# Shaping a nanobody against a nucleotidyl transferase domain protein

The target is a polymerase nucleotidyl transferase domain-containing protein from Bacteroidota: MKKNREIVLNAIRSTLSQIAPAGTKVVLFGSRARGDARDDSDWDILIILDKTKLEADDYDNISYPLRELGWKLKECINPVMYTLKDWMKYSFSPFYHNVTNEGIILL

The starting nanobody is: ELQLVESGGGLVQAGGSLTVSCAASGFISNINYIGWSRQAPGKERELVAMILSEDEIIYADTVEGRFTISRDNAKNTLYLQMNSLKPEDTAMYYCVAINDDWGVVRIPNNRYWGQGTQVTVSG

Backbone model:
């Protein structure tokens, strides 16, 4: 049985509410945000942490639980992490432009 | 309506210094970040410097240590002090303001630009 889009997004939101530090911004981007996704498309998740530098524990505590959630749901959840500083530093990149035009705020 | 007006550009010799300024007028709620970008001929626009908070400032790697961004809140004016100028710094310099929260998406006009001021470094 195929997962409903909102079921998957609510599971992602629930997981992030438990694990994400205060001030974290989370954005769905890519085909799932545009509305043109196939059933097997990735769930591309941008995570912006309000800190100065990414540390190994950020991947272990945030990215890995989201990937594990994807495995349990039989979905490919693809987290991409930035600090606020790095996100703004690359604010003229094509990636930044695409996310800000198409993205959906999750958290 | 927010208006951003740059000034202070000009011709300067390599190794010299120049300060450009940006006067802000009008009103837009939730302007969170203000800074400078530049565009050299035939190149894409790039970030030069940006103030995220009183204590957090971004500089592009190519200008760090040479350029200093500052703000005078009483005059609603943003400054960029440029030292040790190189021919590669030749560009149109734009003041940029970003409305609301970093990462805000699906807002059609979340970035505001001035008309720019030309800086030419001869060498």
């Amino acid at each position: 049985m195929k997962k409903n889009r909102e079921i998957v997004l609510n599971a992602i939101r629930s997981t992030l509410s438990q694990i994400a530090p205060a001030g974290t911004k989370v954005v769905l981007f890519g085909s799932r945000a545009r509305g043109d996704a196939r059933d097997d498309s990735d769930w591309d998740i941008l995570i912006i942490l309000d800190k100065t530098k990414l540390e190994a524990d950020d991947y272990d505590n945030i990215s890995y639980p989201l990937r594990e959630l994807g495995w349990k749901l039989k979905e490919c959840i693809n987290p991409v992490m930035y600090t606020l500083k790095d996100w703004m530093k690359y604010s003229f990149s094509p990636f930044y432009h695409n996310v800000t035009n198409e993205g959906i705020i999750l958290l | 309506e927010l208006q951003l007006v740059e000034s202070g550009g000009g011709l300067v010799q390599a190794g010299g210094s120049l300060t450009v300024s940006c006067a802000a007028s009008g009103f837009i709620s939730n302007i969170n970040y203000i800074g400078w970008s530049r565009q050299a001929p035939g190149k894409e626009r790039e970030l030069v410097a940006m103030i995220l908070s009183e204590d957090e400032i971004i500089y592009a790697d190519t200008v760090e240590g040479r350029f200093t961004i500052s703000r005078d809140n009483a005059k609603n004016t943003l400054y960029l002090q440029m030292n040790s100028l190189k021919p590669e710094d030749t560009a149109m310099y734009y003041c940029v303001a970003i409305n609301d929260d970093w990462g805000v998406v699906r807002i059609p006009n979340n970035r505001y630009w001035g008309q720019g001021t030309q800086v030419t470094v001869s060498g």

The target site combines a largely helical stretch, including K85, M88, K89, Y96, T100 and E102, with loop residues S91 and F92 and strand residues K25, V27, I48, I104 and I105. Numbering runs sequentially along each chain and follows no antibody scheme. All structures and outcomes here are computed rather than measured, so real binding may differ.

Each variant is compared with the working design, the best so far. Initially that is the starting nanobody, which has no reliable placement on the target.

## The CDR loops and the target helices

What follows from Y33->S/L52->P/I58->V, at CDR1 and CDR2 positions whose contacts are unknown?

Result: The variant comes out behind in the prediction and still lacks a reliable placement, so contacts cannot explain the drop.

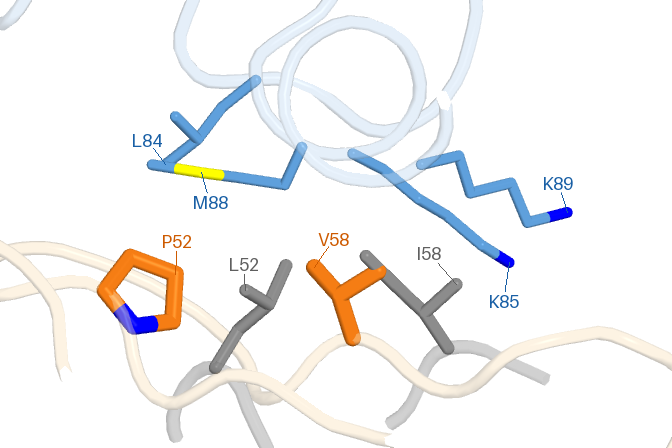
Binder I58->V and L52->P, with old side chains in gray, new ones in orange, and target L84, K85, M88 and K89 in blue. Here and below, any dashes link polar atoms that lie close in one sampled model; only those that persist from model to model count as bonds in the text.

How does Y33->W fare alone, enlarging a CDR1 ring that has no known partner?

Result: Computed binding goes down. Neither design settles on the target, which leaves the preference for tyrosine unexplained.

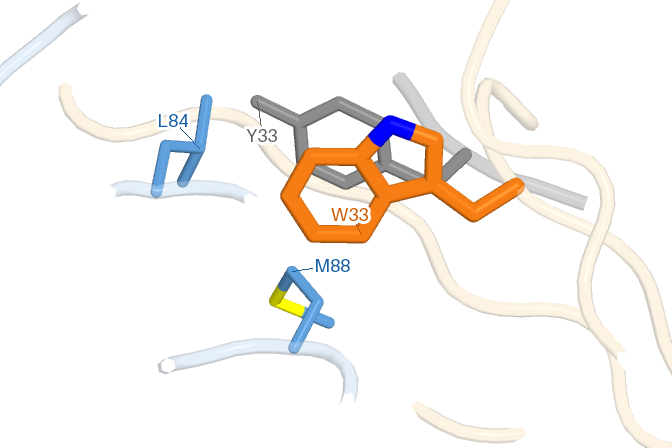
Binder Y33->W beside target L84 and M88.

What happens with E56->S/V105->R/N109->E, which redistributes charge across CDR2 and CDR3 of the unplaced nanobody?

Result: It is predicted to bind better and becomes the working design. A defined complex appears, in which binder R105 forms a backbone-to-backbone hydrogen bond with target I105, despite lying near the like-charged target R13. Binder E109 rests against target Y96 and T100, while binder S56 grazes target K85. The CDR3 contacts plausibly anchor the complex, but no single replacement can take the credit.

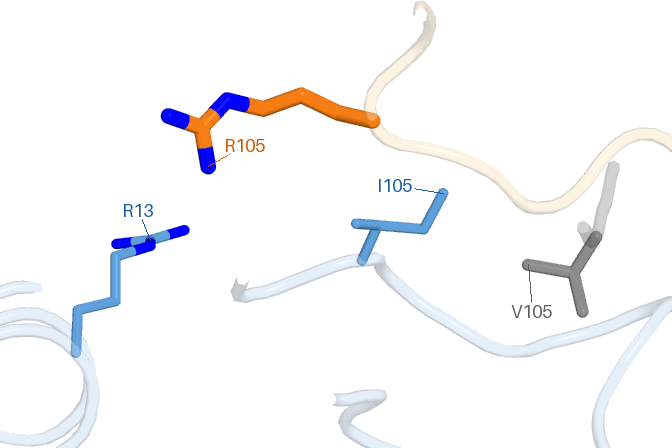
An overlay of binder V105->R with target R13 and I105.

Binder L52 lies against target K85 and M88, while binder M50 brushes that methionine and S56 that lysine. What does M50->L/L52->F/S56->N do?

Result: The variant falls far behind in the prediction and loses its defined placement. Reshaping CDR2 may spoil the fit around target M88, though the replacements cannot be judged separately.

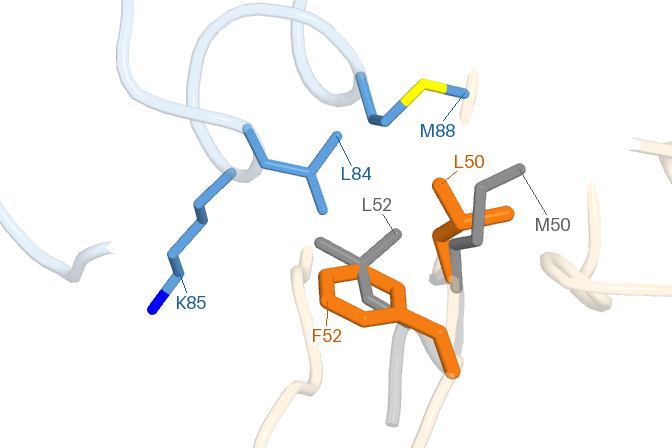
An overlay of binder L52->F and M50->L with target L84, K85 and M88.

## CDR3 and the target strand

Binder V104 makes only glancing contact with target I105. What is the effect of removing its side chain with V104->G?

Result: Computed binding goes up, and the replacement is kept. The glycine also just grazes target I105, but binder M50 and I98 now pack against target M88, and binder R106 hydrogen bonds to the backbone of target E102. Glycine's flexibility may let the loop seat its neighbours better.

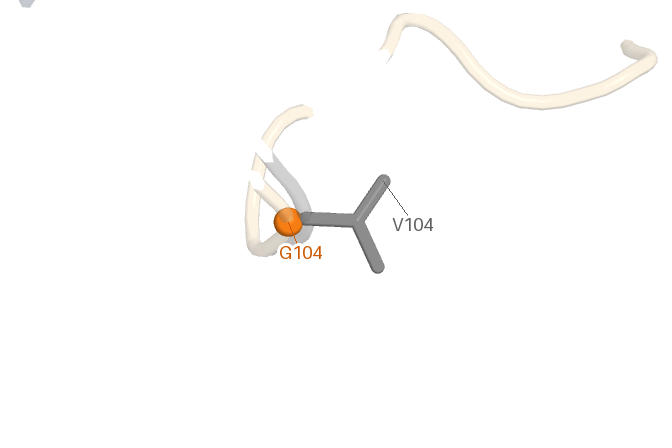
Binder V104->G, with no target residue close enough to draw.

Binder D55 has no consistent partner, R105 pairs its backbone with target I105, and binder N110 skims target Y96. How does D55->G/R105->I/N110->P compare?

Result: It is predicted to bind far worse, with no dependable complex. A branched isoleucine or a rigid proline could distort CDR3, although the CDR2 glycine may also contribute.

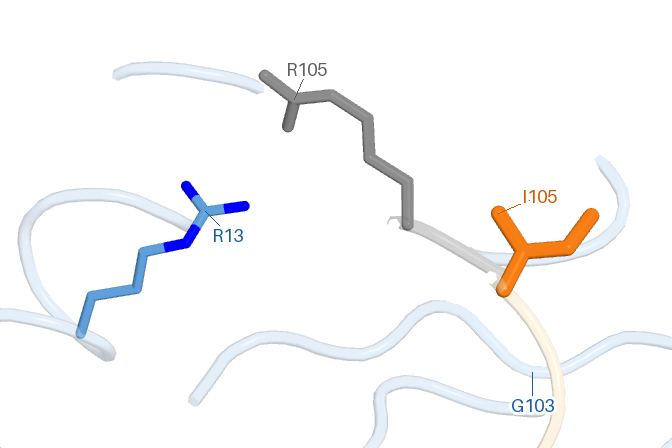
Binder R105->I with target R13 and G103.

Binder R106 bonds to the backbone of target E102 and leans on target I104. What comes of R106->M?

Result: Methionine comes out behind in the prediction. It packs against target I104 and I105 but cannot supply arginine's side-chain hydrogen bond. Binder R105 also loses its backbone pairing, and binder I107 leaves target V27 and I105, suggesting that the arginine holds this whole segment in register.

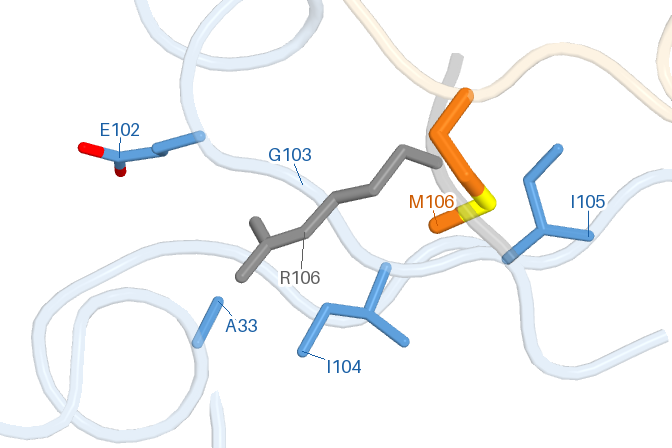
Binder R106->M among target A33, E102, G103, I104 and I105.

## The target loop at S91 and F92

Binder R111 donates a hydrogen bond to the backbone of target S91. Where does R111->K leave the design?

Result: Computed binding is about level, and the working design retains arginine. Lysine preserves the bond and adds packing against target S91 and F92, so either long, positive donor appears to suit this spot.

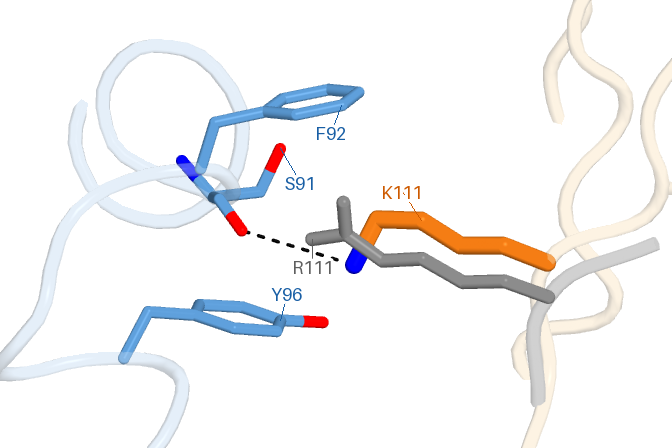
Binder R111->K near target S91, F92 and Y96.

And what of R111->S, which shortens the side chain that reaches target S91?

Result: This variant is predicted to bind worse. Serine makes no lasting contact, probably because it cannot span the gap that arginine and lysine bridge.

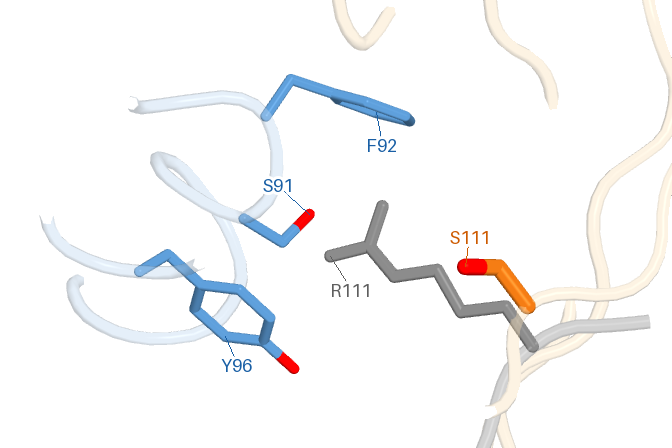
Binder R111->S near target S91, F92 and Y96.

## CDR2 and CDR3 across the site

Binder I57 grazes target K85, binder I58 sits against target K85, M88 and K89, and binder D100 forms a salt bridge with target K25. What does I57->L/I58->V/D100->V bring?

Result: It comes out ahead in the prediction, and all three replacements carry forward. The backbone of binder L57 hydrogen bonds to target K85, binder V58 retains target K85 and K89, and binder E109 gains a hydrogen bond and packing with target Y96. Binder V100 has no regular partner, and binder I98 leaves target M88. The new hydrogen bonds may outweigh the lost salt bridge, a type of contact often worth little when exposed to water.

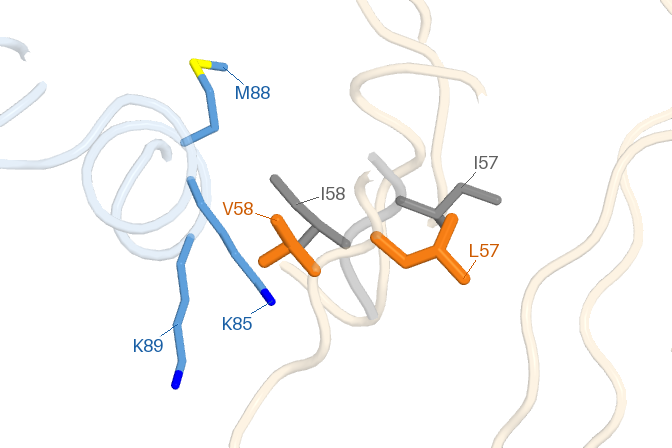
Binder I58->V and I57->L beside target K85, M88 and K89.

Binder G104 skims target I105, binder I107 nestles against target V27, T100 and I105, and binder R111 bonds to target S91. How does G104->I/I107->Q/R111->Y fare?

Result: Computed binding drops sharply, and the placement becomes uncertain. A stiffer loop, a polar group on a largely hydrophobic patch and the loss of a long, positive donor are all possible causes.

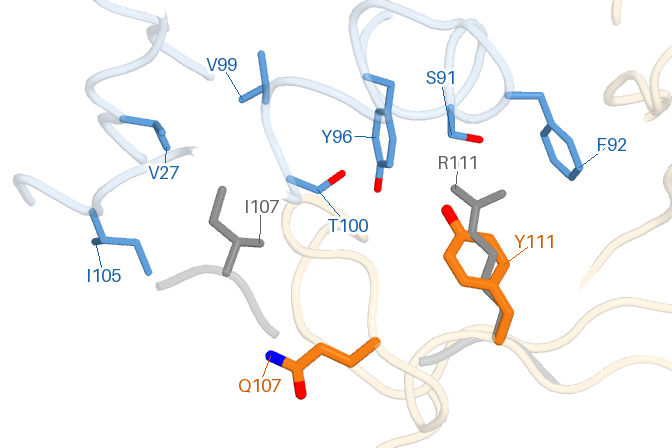
An overlay of binder I107->Q and R111->Y with target residues including V27, S91, F92, T100 and I105.

Binder S56 now has no stable contact, while E109 both packs and hydrogen bonds with target Y96. What follows from S56->E/E109->W?

Result: The variant is predicted to bind far worse and cannot be placed reliably. Tryptophan may be too bulky beside target Y96, but the restored glutamate at binder position 56 could also matter.

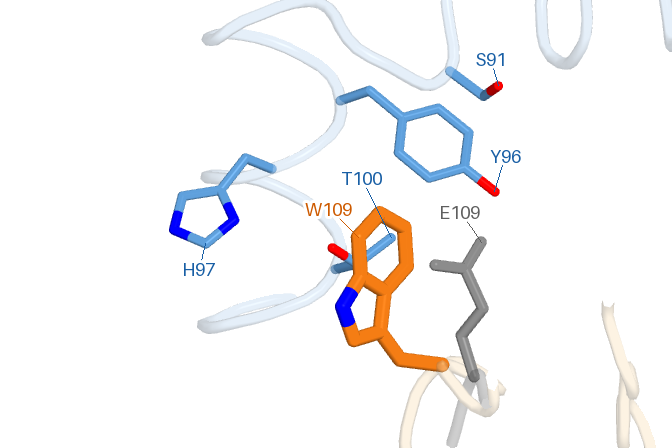
Binder E109->W with target S91, Y96, H97 and T100.

Binder V58 touches target K85 and K89, binder R105 pairs with target I105 near the like-charged target R5, and binder R106 engages target E102 and I104. What does V58->Q/R105->V/R106->E do?

Result: It lands far behind in the prediction, without a convincing complex. Losing binder R106 is a reasonable suspect, given the methionine variant, but the other replacements may share the blame.

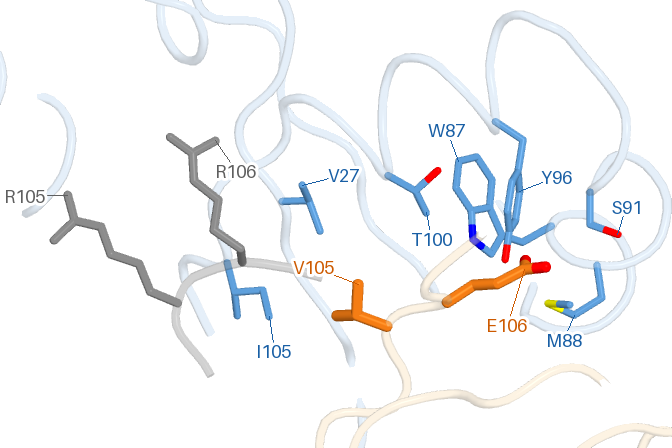
An overlay of binder R106->E and R105->V with target residues including V27, Y96, T100 and I105.

Neither G103 nor P108 in the binder's CDR3 touches the target consistently. What is the effect of G103->S/P108->K?

Result: Computed binding rises greatly, and this becomes the working design. Neither new residue has a steady partner, so contacts do not explain the gain. A change in the loop's preferred shape is one possibility.

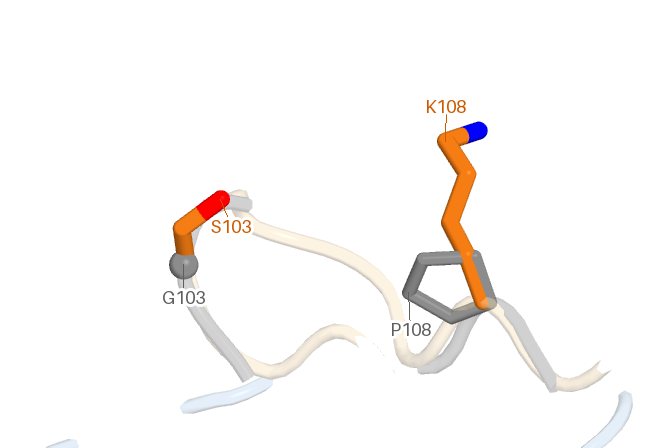
Binder G103->S and P108->K, with no target residue close enough to draw.

Binder L52 rests on target K85 and M88, and binder Y59 just reaches target K89. How does L52->W/Y59->Q compare?

Result: The prediction is roughly unchanged, and the working design stays. Both new residues keep the old contacts, while binder R105 gains packing with target I104 and approaches the like-charged target R5. Binder position 52 apparently has room for a large ring, so size alone is unlikely to explain the earlier variant containing L52->F.

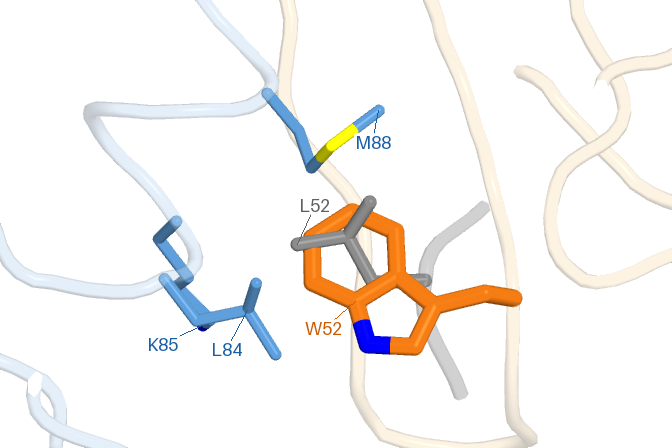
Binder L52->W beside target L84, K85 and M88.

Binder V58 lies along target K85 and K89, while binder E109 bonds to target Y96 and packs against it and T100. What happens with V58->K/E109->G?

Result: Predicted binding is far worse, and no clear placement remains. The new lysine may be repelled by the target's lysines, while glycine removes the side chain that engages target Y96.

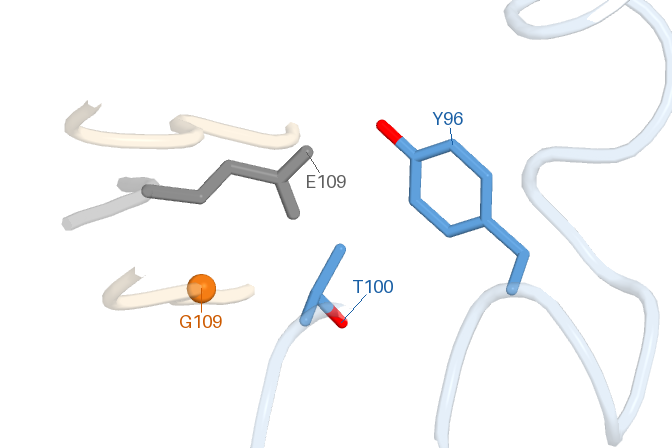
Binder E109->G with target Y96 and T100.

## The whole interface

The best design overall carries E56->S/I57->L/I58->V/D100->V/G103->S/V104->G/V105->R/P108->K/N109->E. It has a confidently modelled interface and is predicted to bind far better than the start.

Its sequence is: ELQLVESGGGLVQAGGSLTVSCAASGFISNINYIGWSRQAPGKERELVAMILSEDSLVYADTVEGRFTISRDNAKNTLYLQMNSLKPEDTAMYYCVAINVDWSGRRIKENRYWGQGTQVTVSG

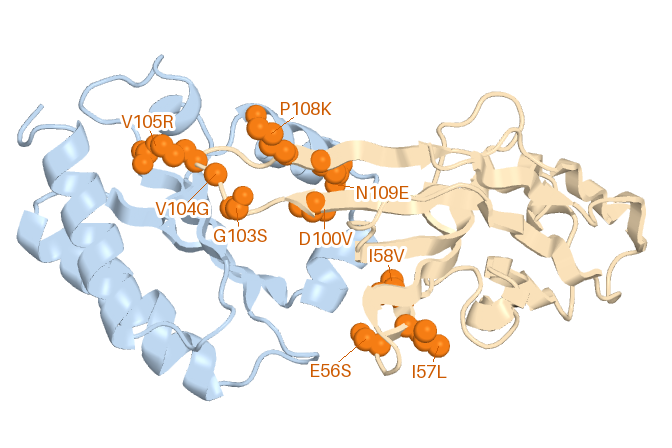
The final complex, with the target pale blue, the binder pale orange and side chains that differ from the start as orange spheres.

The predictions favor a CDR3 that lies along the target strand. Binder R105 pairs its backbone with target I105, and binder R106 supplies a long donor for the backbone of target E102. Hydrophobic side chains flank them, with binder W102 covering target K25, V27, I48 and I105, and binder I107 meeting target V27, T100 and I105. Glycine is preferred to valine at binder position 104, and binder S103 and K108 are favored as a pair despite lacking steady contacts. Further along, the binder does best with glutamate at 109 for target Y96, and arginine or lysine at 111 for target S91.

On the helical side, the favored design packs binder Y33, M50 and L52 around target M88, sets the aliphatic binder V58 against target K85 and K89, and pairs the acidic binder D61 with target K89. Framework residues S37, R45, L47 and W113 surround target F92.

The clearest binder replacements to avoid are Y33->W, R106->M and R111->S, each of which lowers computed binding alone. With less certainty, because they come in combinations, the predictions also disfavor glutamine or lysine at binder position 58, valine or isoleucine at 105, glutamate at 106, glutamine at 107, and tryptophan or glycine at 109.